User: The target is a KH domain-containing protein from an unclassified Bdellovibrio, and the binder is a 77-residue minibinder. How does the starting design sit on it?
Target sequence: MSSRVHLPGTEISNTFISSHSQEDIRKDIGSLLKTILQRIVRNPNDVMVTYLIGDRTTVYSVAVHLDDYGYLLGRKGATINSLRSIARAMLARHEIRAVVDAPHTPFNGNQDDSY
Starting binder: QLTEQQLKWYEDAMEALREEIKAARAAAGGEEEEEEEEEEEEEEEEEDEDAVEQVRALLRIYRLFAEALREMKSQLS

Computed backbone of the complex, before any changes:
């Protein structure tokens, strides 16, 4: 028996002040990132955001339609770098270290810019 | 009530994001836009387009985050 038991109310047993788990926060941020990306790309139904919990870092993996990777990356990667900074800043306040990763998918064929 | 705590956490992160944008503008060679009287934007070609694109991307995403936060607040009513 640890000290997490028998507090009034059926609250979580964590010693933090939050009644939300870190998992709930990870899910909320994932949904927020997805919502942001859906407003950036042309194929919002293909936006996927998942995450994996590593040692001390949560890695958000972002995938979009093949035609939308240019929008996800932005010129010189500025858009994905911005998403990385934002997620890091937001999650650091909850003691969660996070990075955002977008797997490389080469654009298909000899076409114009996808920007 | 519980969502009020979440909203506070998101608002704090948005404040940190404002600082990121301010730093990115400084790195792009922009100045702090104080309410100084100066209408000289004899602006020539920006050579550091990478830094300018970073600022533009951060500002766009900042607006999208603020809008999503507002929607999140209304969902909890």
């Amino acid at each position: 028996m640890s000290s997490r038991v028998h507090l009034p109310g059926t609250e979580i047993s964590n010693t933090f002040i939050s009644s939300h788990s870190q998992e709930d926060i990870r899910k909320d941020i994932g949904s927020l990132l997805k919502t942001i990306l859906q407003r950036i790309v042309r194929n919002p139904n293909d936006v996927m955001v998942t995450y994996l919990i590593g040692d001390r870092t949560t890695v958000y993996s972002v995938a979009v339609h093949l035609d939308d990777y240019g929008y996800l990356l932005g010129r010189k990667g500025a858009t994905i770098n911005s998403l990385r900074s934002i997620a890091r800043a937001m999650l650091a306040r909850h003691e969660i270290r996070a990075v955002v990763d977008a797997p490389h998918t080469p654009f298909n064929g000899n076409q114009d810019d996808s920007y | 009530q519980l969502t009020e705590q979440q909203l506070k956490w998101y608002e704090d992160a948005m404040e940190a994001l404002r600082e990121e944008i301010k730093a990115a503008r400084a790195a792009a060679g922009g100045e702090e836009e104080e309410e100084e009287e100066e209408e000289e934007e004899e602006e020539e070609e920006e050579e550091d387009e990478d830094a300018v694109e970073q600022v533009r991307a951060l500002l766009r995403i900042y607006r999208l985050f603020a809008e999503a936060l507002r929607e999140m607040k209304s969902q909890l009513s």

Reply: Two binder helices lie against the target. On the first, Gln6 hydrogen-bonds to the target's Asp28, Trp9 packs against Ile25 and His94, Ala13 sits on Met90 and Leu17 on Ile86. On the second, Leu64 and Phe65 cover a greasy patch around the target's Leu32, Ile36 and Ile40, while Glu67 and Glu71 pair with Arg39 and Asp50 pairs with Lys76. Every structure and every verdict here is a model's prediction, not a laboratory measurement.

User: Take the mutant p.Gln6Leu/p.Ala57Asn/p.Glu71Ala first. What happens?

Reply: In the reference, Gln6 hydrogen-bonds to the target's Asp28, Ala57 packs on Ala78, and Glu71 forms a salt bridge with Arg39. The triple mutant scores below the reference, which stays. The model doesn't settle on a placement, so there are no new contacts to read. Losing the negative charge opposite Arg39 may contribute, but the three changes can't be separated.

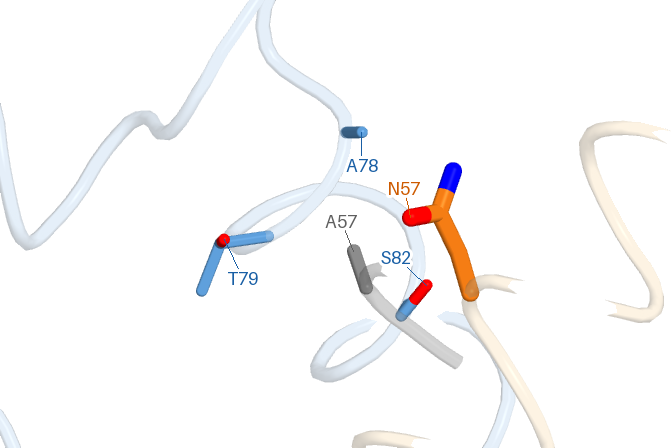
Binder change p.Ala57Asn near the target's Ala78, Thr79 and Ser82, with the old side chain gray, the new one orange and the target's residues blue. These views use one predicted model apiece and draw its polar contacts as dashes; the text goes by what most predictions agree on, which may be fewer bonds.

User: Leu17 is on the first helix. What does p.Leu17Arg do?

Reply: Leu17 packs on the target's Ile86, one nonpolar side chain against another. The change is predicted to be damaging, and the reference is kept. Again the model finds no placement it trusts. A likely reason is that a long, positively charged side chain is a poor partner for Ile86.

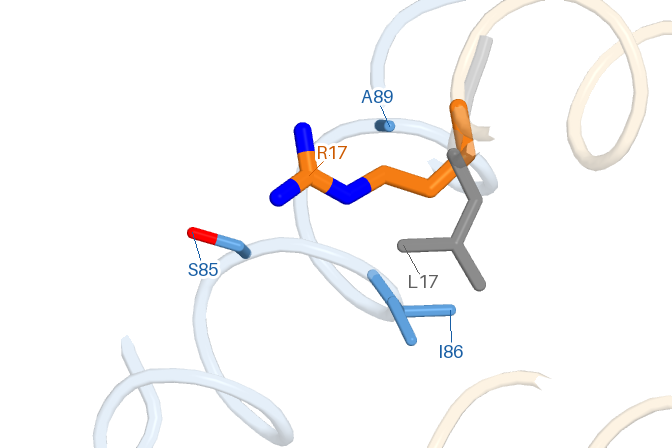
Binder change p.Leu17Arg near the target's Ser85, Ile86 and Ala89.

User: And p.Glu67Asp, which keeps the charge but shortens the side chain?

Reply: Glu67 forms a salt bridge with the target's Arg39. The shorter version is predicted to be tolerated, level with the reference, which doesn't change. Asp67 has only a marginal contact with Arg39, and the binder's Leu64 loses its contact with Ile36. Glu71 also pairs with Arg39 in the starting design, which may be why the loss costs so little.

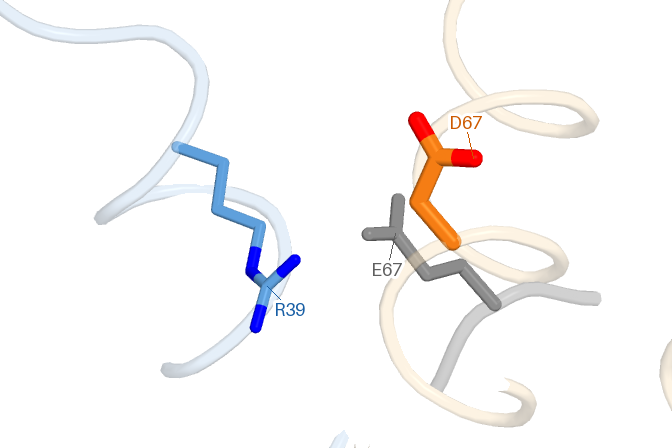
Binder change p.Glu67Asp near the target's Arg39.

User: Now the reverse kind of swap, p.Asp12Glu on the first helix.

Reply: Asp12 touches the target only through its backbone, which hydrogen-bonds to Arg93. The mutant outperforms the reference in silico and becomes the new reference. Glu12 now packs on the target's Met90 and Arg93 and forms a salt bridge with Arg93, although the binder's Ile61 loses its contact with Ile86. The longer acidic side chain probably reaches the arginine where the shorter one did not.

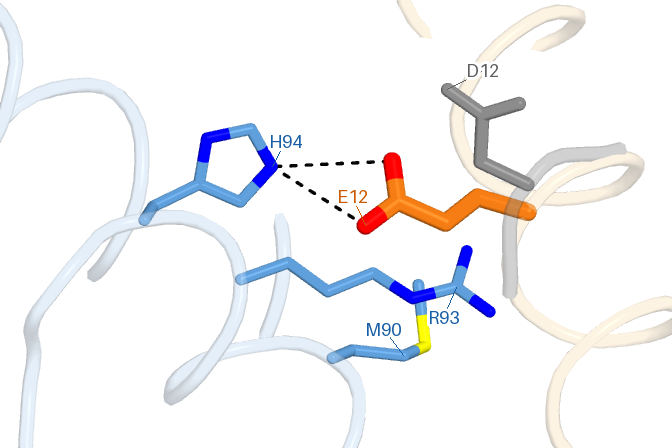
Binder change p.Asp12Glu near the target's Met90, Arg93 and His94.

User: With Glu12 in place, what about p.Glu49Arg/p.Glu53Ala/p.Arg60Gln on the second helix?

Reply: Glu53 is the main contact of the three, packing on the target's Arg75 and forming a salt bridge with it. Glu49 only grazes Lys76, and Arg60 only grazes Thr79. The modelled interaction gets weaker, and the reference stands. Arg49 and Gln60 make no steady contact, Ala53 keeps only slight ones with Arg75 and Ala78, and Glu12 loses its contacts with Arg93. Removing acidic groups beside a basic stretch of the target is a plausible cause, though no single change can be blamed.

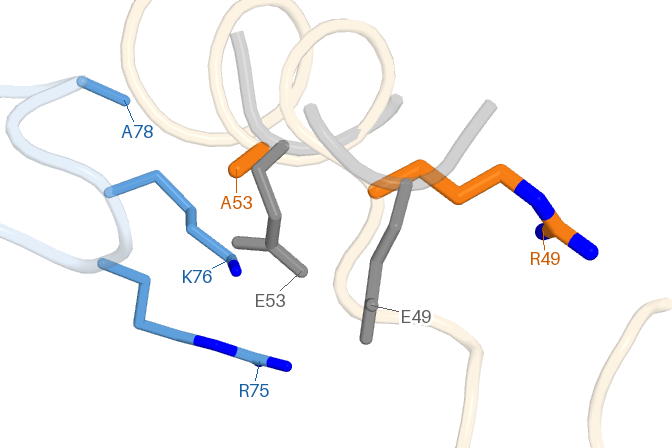
Binder changes p.Glu49Arg and p.Glu53Ala near the target's Arg75, Lys76 and Ala78.

User: Trp9 looks like a large anchor. What does p.Trp9Asn do?

Reply: Trp9 packs on the target's Ile25, Asp28, Ile29, Met90 and His94, and hydrogen-bonds to Asp28. Even so, the mutant scores above the reference and replaces it. Asn9 keeps Ile25, Asp28 and the hydrogen bond but gives up the rest. Nearby, the binder's Gln5 gains Asp24, while Gln6 and Tyr10 both pack on Asp28; Glu12 no longer packs on Arg93. The smaller side chain may make room for these neighbours, but the contacts don't fully explain the gain.

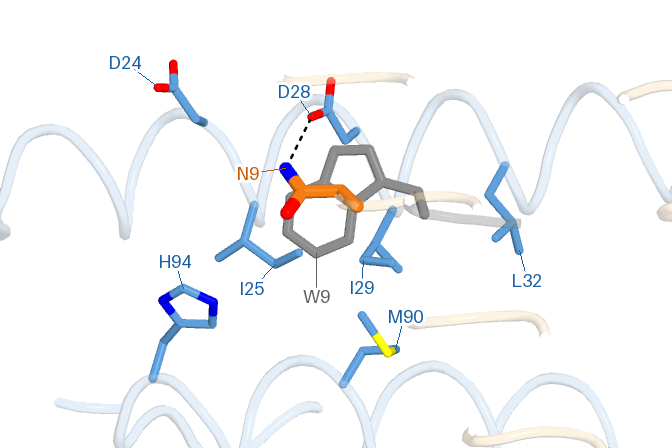
Binder change p.Trp9Asn near the target's Asp24, Ile25, Asp28, Ile29, Leu32, Met90 and His94.

User: Next to it, p.Gln6Met swaps a polar side chain for a nonpolar one of similar length. Does that matter?

Reply: In this reference, Gln6 packs on the target's Asp28. The mutant underperforms in silico, so Gln6 stays. Met6 still packs on Asp28, so the contact list shows no difference. A nonpolar side chain may simply suit a charged aspartate less well, but that is a tentative reading.

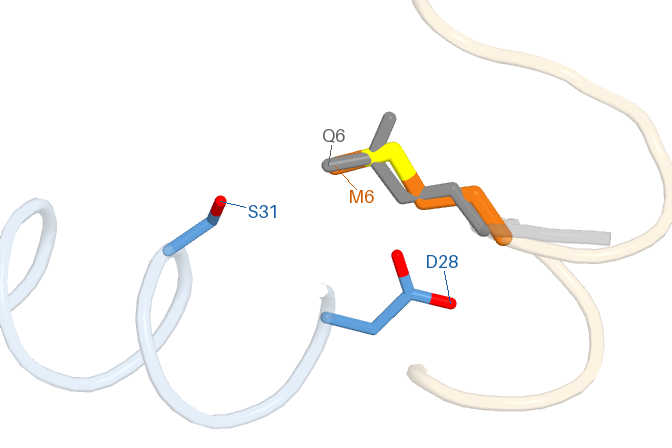
Binder change p.Gln6Met near the target's Asp28 and Ser31.

User: What about slightly more bulk at the helix contact, p.Ala13Thr?

Reply: Ala13 packs on the target's Met90. The change is predicted to be damaging, and the reference holds. Thr13 adds a contact with Leu32, and the binder's Gln6 and Tyr10 gain hydrogen bonds to Asp28. Against that, Glu12 loses its salt bridge with Arg93, Gln54 its hydrogen bond to Asn81, and Phe65 its contact with Ile36. The extra size may disturb a close fit here.

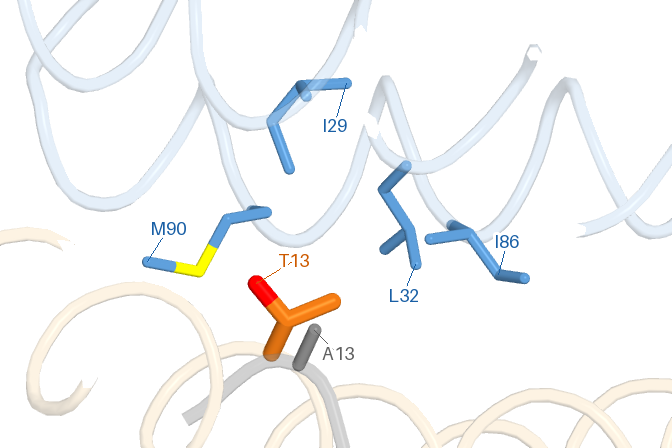
Binder change p.Ala13Thr near the target's Ile29, Leu32, Ile86 and Met90.

User: Another triple: p.Ala16Val/p.Ala27Arg/p.Glu31Ala.

Reply: Only Ala16 touches the target, packing on Met90; Ala27 and Glu31 have no steady contact. The combination is predicted to be advantageous and becomes the reference. Val16 packs on both Met90 and Arg93, while Arg27 and Ala31 still stay clear of the target. Glu12 regains its packing on Arg93 and hydrogen-bonds to His94, and Glu15 forms a salt bridge with Arg93. Glu20 loses Ser85, and Gln54 loses Asn81. The larger nonpolar valine may help, but the changes weren't tested apart.

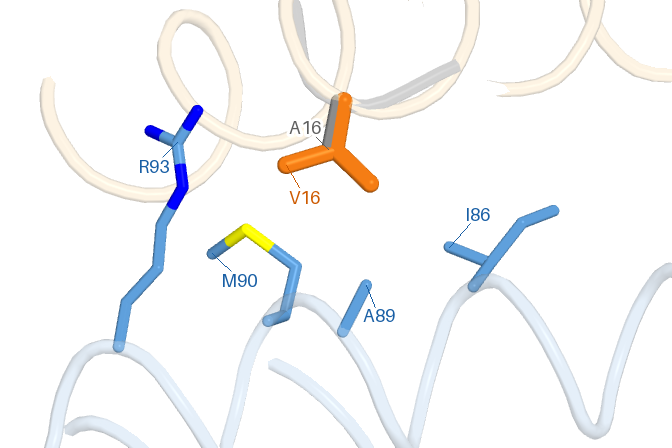
Binder change p.Ala16Val near the target's Ile86, Ala89, Met90 and Arg93.

User: Can Leu58 become polar, as in p.Leu58Asn?

Reply: Leu58 packs on the target's Ser82. The mutant comes out level with the reference, so nothing is carried forward. Asn58 hydrogen-bonds to Ser82, and the binder's Val16, Glu53 and Gln54 gain contacts with Ala89, Lys76 and Ala78. Meanwhile Glu12 loses its packing on Arg93 and its hydrogen bond to His94, and Glu15 loses its salt bridge. Serine is polar, which may be why asparagine is acceptable opposite it.

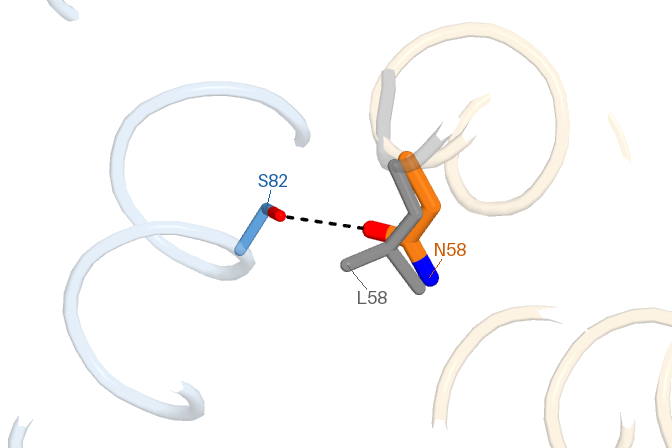
Binder change p.Leu58Asn near the target's Ser82.

User: And p.Glu53Asp, shortening the acid that faces Arg75?

Reply: Glu53 packs on the target's Arg75 and forms a salt bridge with it. The shorter acid is predicted to be tolerated, with no real shift in rank, and the reference remains. Asp53 keeps both contacts, and the binder's Glu49 gains a salt bridge with Lys76. Retaining the negative charge is the likely reason so little changes.

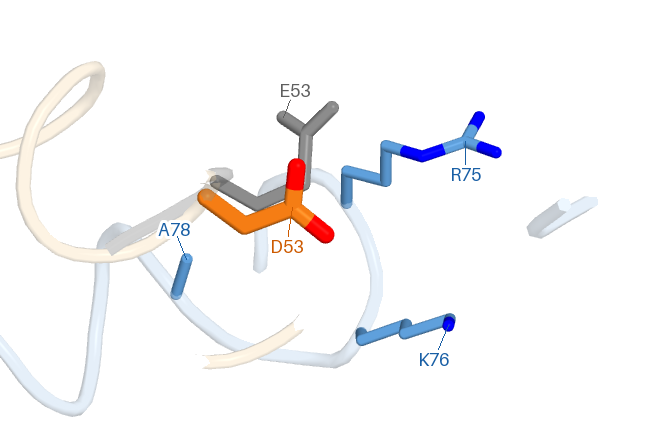
Binder change p.Glu53Asp near the target's Arg75, Lys76 and Ala78.

User: Phe65 sits in the greasy patch. Would p.Phe65Ile do the same job?

Reply: Phe65 packs on the target's Leu32, Thr35 and Ile36. The mutant scores below the reference, and phenylalanine stays. Ile65 touches only Ile36. Ala13 picks up Leu32, but Gln6 and Tyr10 lose Asp28, and Asn9 loses Ile25. The smaller side chain, without an aromatic ring, probably covers less of the patch.

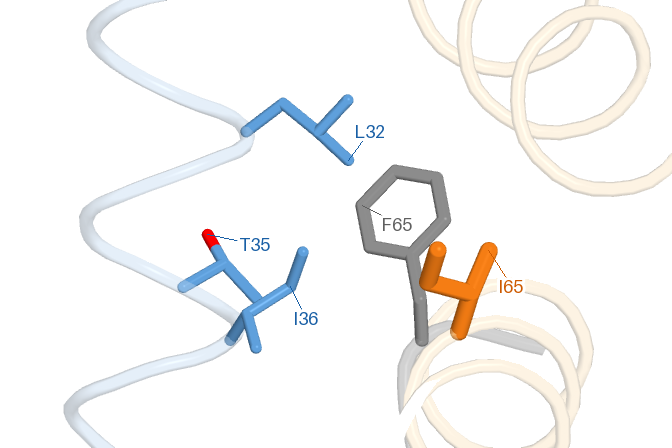
Binder change p.Phe65Ile near the target's Leu32, Thr35 and Ile36.

User: Arg93 attracts acids, so what does p.Ala13Glu do?

Reply: Ala13 packs on the target's Met90. The modelled interaction gets much weaker, a large drop, and the reference is unchanged. Glu13 does form a salt bridge with Arg93 and packs on Ile29 and Met90, and Ile61 gains Ile86. However, Asn9 loses Ile25, and Glu12 loses both Met90 and its hydrogen bond to His94. A bulky charged group beside nonpolar Met90 and Ile29 is probably a cost that the new salt bridge doesn't repay.

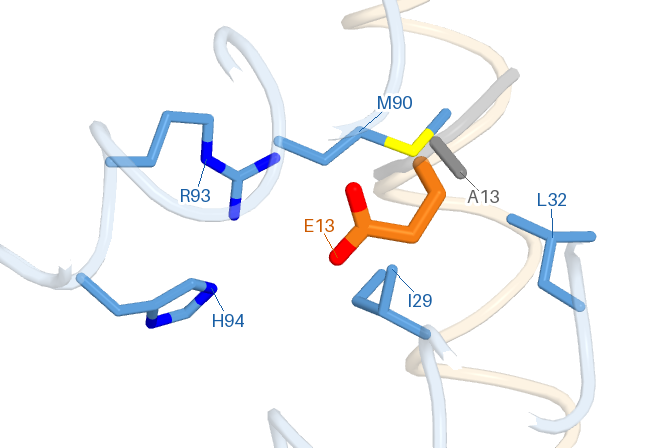
Binder change p.Ala13Glu near the target's Ile29, Leu32, Met90, Arg93 and His94.

User: Back to position 65: p.Phe65Tyr keeps the ring and adds a hydroxyl.

Reply: The phenylalanine still covers the target's Leu32, Thr35 and Ile36. Its replacement underperforms in silico, so the reference stays put. Tyr65 keeps Leu32 and Ile36 but loses Thr35. Asp50 gains Lys76, while Glu12 loses His94, and Glu15 and Val16 both lose Arg93. The added polar group may be unwelcome in a mostly nonpolar patch.

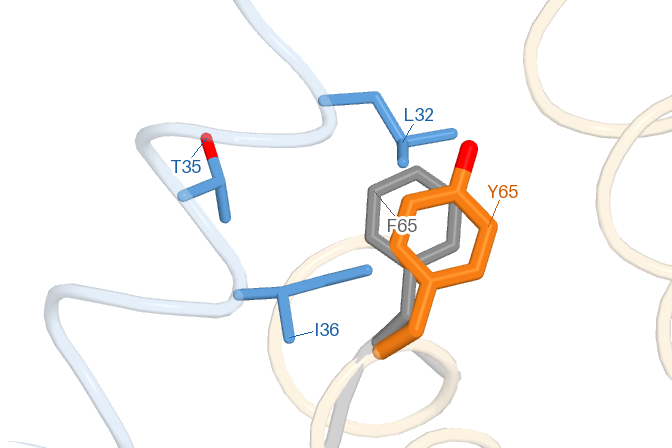
Binder change p.Phe65Tyr near the target's Leu32, Thr35 and Ile36.

User: What about a small trim, p.Ile61Val?

Reply: Ile61 packs on the target's Ile36 and Leu83. This one is predicted to be tolerated, about equal to the reference, which isn't replaced. Val61 keeps Ile36 and loses Leu83. Val16 gains Ile86, Gln54 gains Ala78 and Arg60 gains Ile40, while Glu12 loses His94 and Glu15 loses Arg93. Valine is still nonpolar, which probably limits the cost.

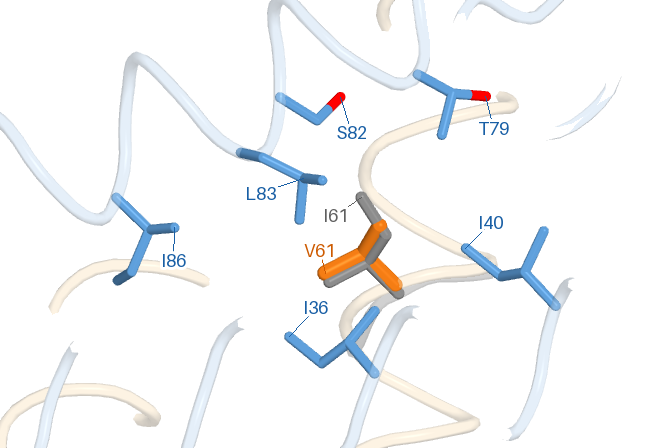
Binder change p.Ile61Val near the target's Ile36, Ile40, Thr79, Ser82, Leu83 and Ile86.

User: Now p.Gln6Met/p.Asp50Ala/p.Leu58Asn together.

Reply: Gln6 packs on the target's Asp28, Asp50 barely reaches Lys76, and Leu58 packs on Ser82. The triple mutant neither gains nor loses appreciably, and the reference is retained. Met6 stays on Asp28, Ala50 packs on Lys76, and Asn58 hydrogen-bonds to Ser82. The wider shifts match those of p.Leu58Asn alone, including the lost contacts with Arg93 and His94. Methionine at position 6 scores worse alone but not here, and the contacts don't say why.

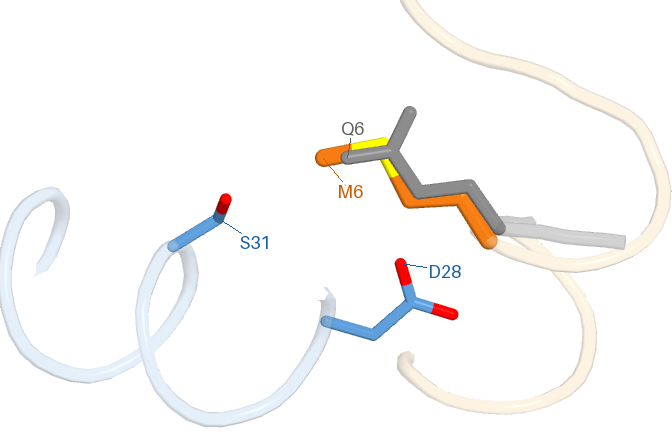
Binder change p.Gln6Met near the target's Asp28 and Ser31.

User: And p.Phe65Tyr/p.Ala68Gln/p.Met72Ser?

Reply: Phe65 covers the target's Leu32, Thr35 and Ile36, Ala68 packs on Arg39, and Met72 barely meets Thr35. This mutant falls far below the reference, which survives. No dependable placement emerges, so no new contacts can be described. All three changes add polarity along a partly nonpolar face, a possible cause. Tyr65 alone is also unfavorable, but the drop here is larger, and the shares of the other two are unknown.

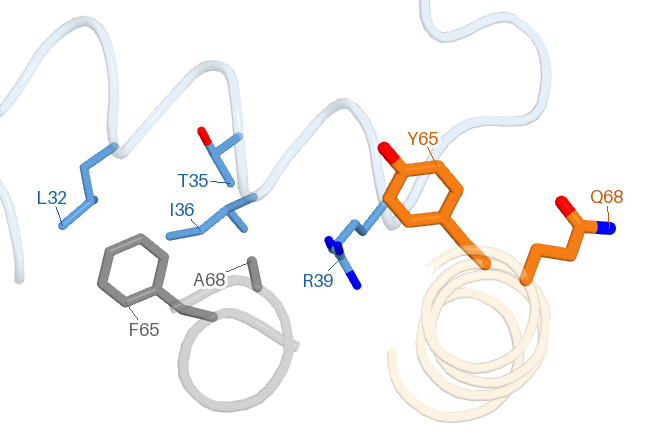
Binder changes p.Phe65Tyr and p.Ala68Gln near the target's Leu32, Thr35, Ile36 and Arg39.

User: Last, p.Glu4Tyr/p.Glu12Tyr/p.Phe65Leu.

Reply: Glu4 has no steady contact. Glu12 packs on the target's Met90 and Arg93, forms a salt bridge with Arg93 and hydrogen-bonds to His94; Phe65 has its usual three partners. The combination scores below the reference. Tyr4 still touches nothing steadily, Tyr12 keeps only the packing, and Leu65 loses Thr35. Tyr10 gains a hydrogen bond to Thr35, Val16 gains Ala89 and Asp50 gains Lys76, but Gln6 and Asn9 lose their packing on Asp28, and Asn9 also loses Ile25. Tyrosine can't supply the negative charge that pairs with Arg93, a likely factor among three untangled changes.

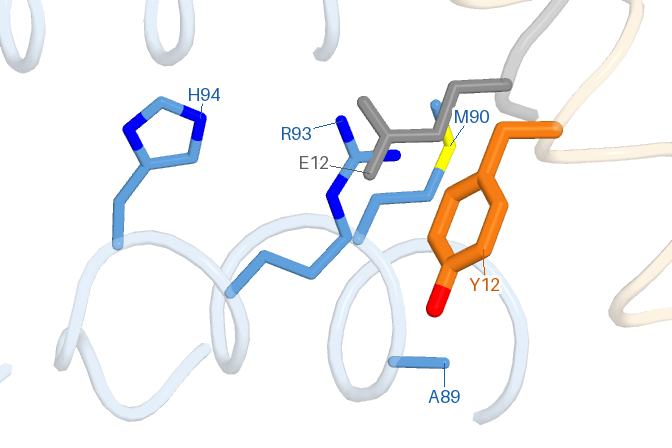
Binder change p.Glu12Tyr near the target's Ala89, Met90, Arg93 and His94.

User: So which design ends up best?

Reply: It is the one carrying p.Trp9Asn, p.Asp12Glu, p.Ala16Val, p.Ala27Arg and p.Glu31Ala, predicted to be far better than the start.
Final binder: QLTEQQLKNYEEAMEVLREEIKAARARAGGAEEEEEEEEEEEEEEEEDEDAVEQVRALLRIYRLFAEALREMKSQLS

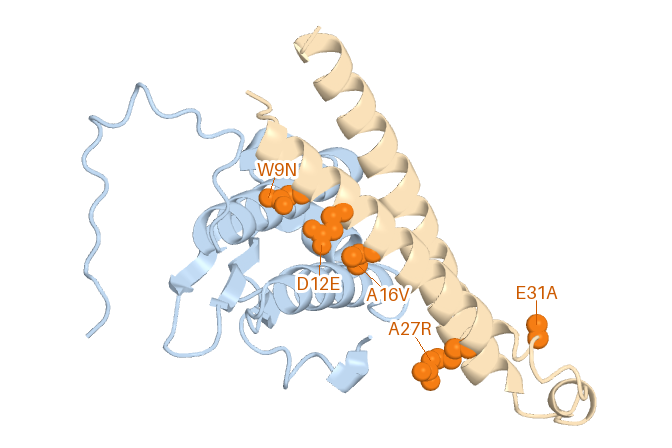
The whole final complex, with the target pale blue, the binder pale orange and the side chains that differ from the start shown as orange spheres.

User: What does this target want from a binder?

Reply: The predictions favor a first helix with asparagine at position 9, beside the target's Ile25 and Asp28, and glutamate at 12, long enough to pair with Arg93. Position 13 should stay small: threonine is worse and glutamate much worse. Position 17 wants a nonpolar side chain against Ile86, not arginine. Valine at 16 looks useful, though it was tested only alongside two other changes. Glutamine at 6 is the safer choice, since methionine is worse alone but neutral in one combination.

On the second helix, phenylalanine at 65 matters most clearly: isoleucine and tyrosine are each worse alone, and leucine appears only in a losing combination. Positions 58 and 61 are more forgiving, accepting asparagine and valine respectively. An acid suits position 53, facing Arg75, and position 67, facing Arg39; aspartate serves at either. Keeping Glu71 near Arg39 also seems sensible, although its loss was tested only with other changes. Above all, the predictions advise against putting charge or bulk against Met90 from position 13, or polarity into the patch formed by Leu32 and Ile36.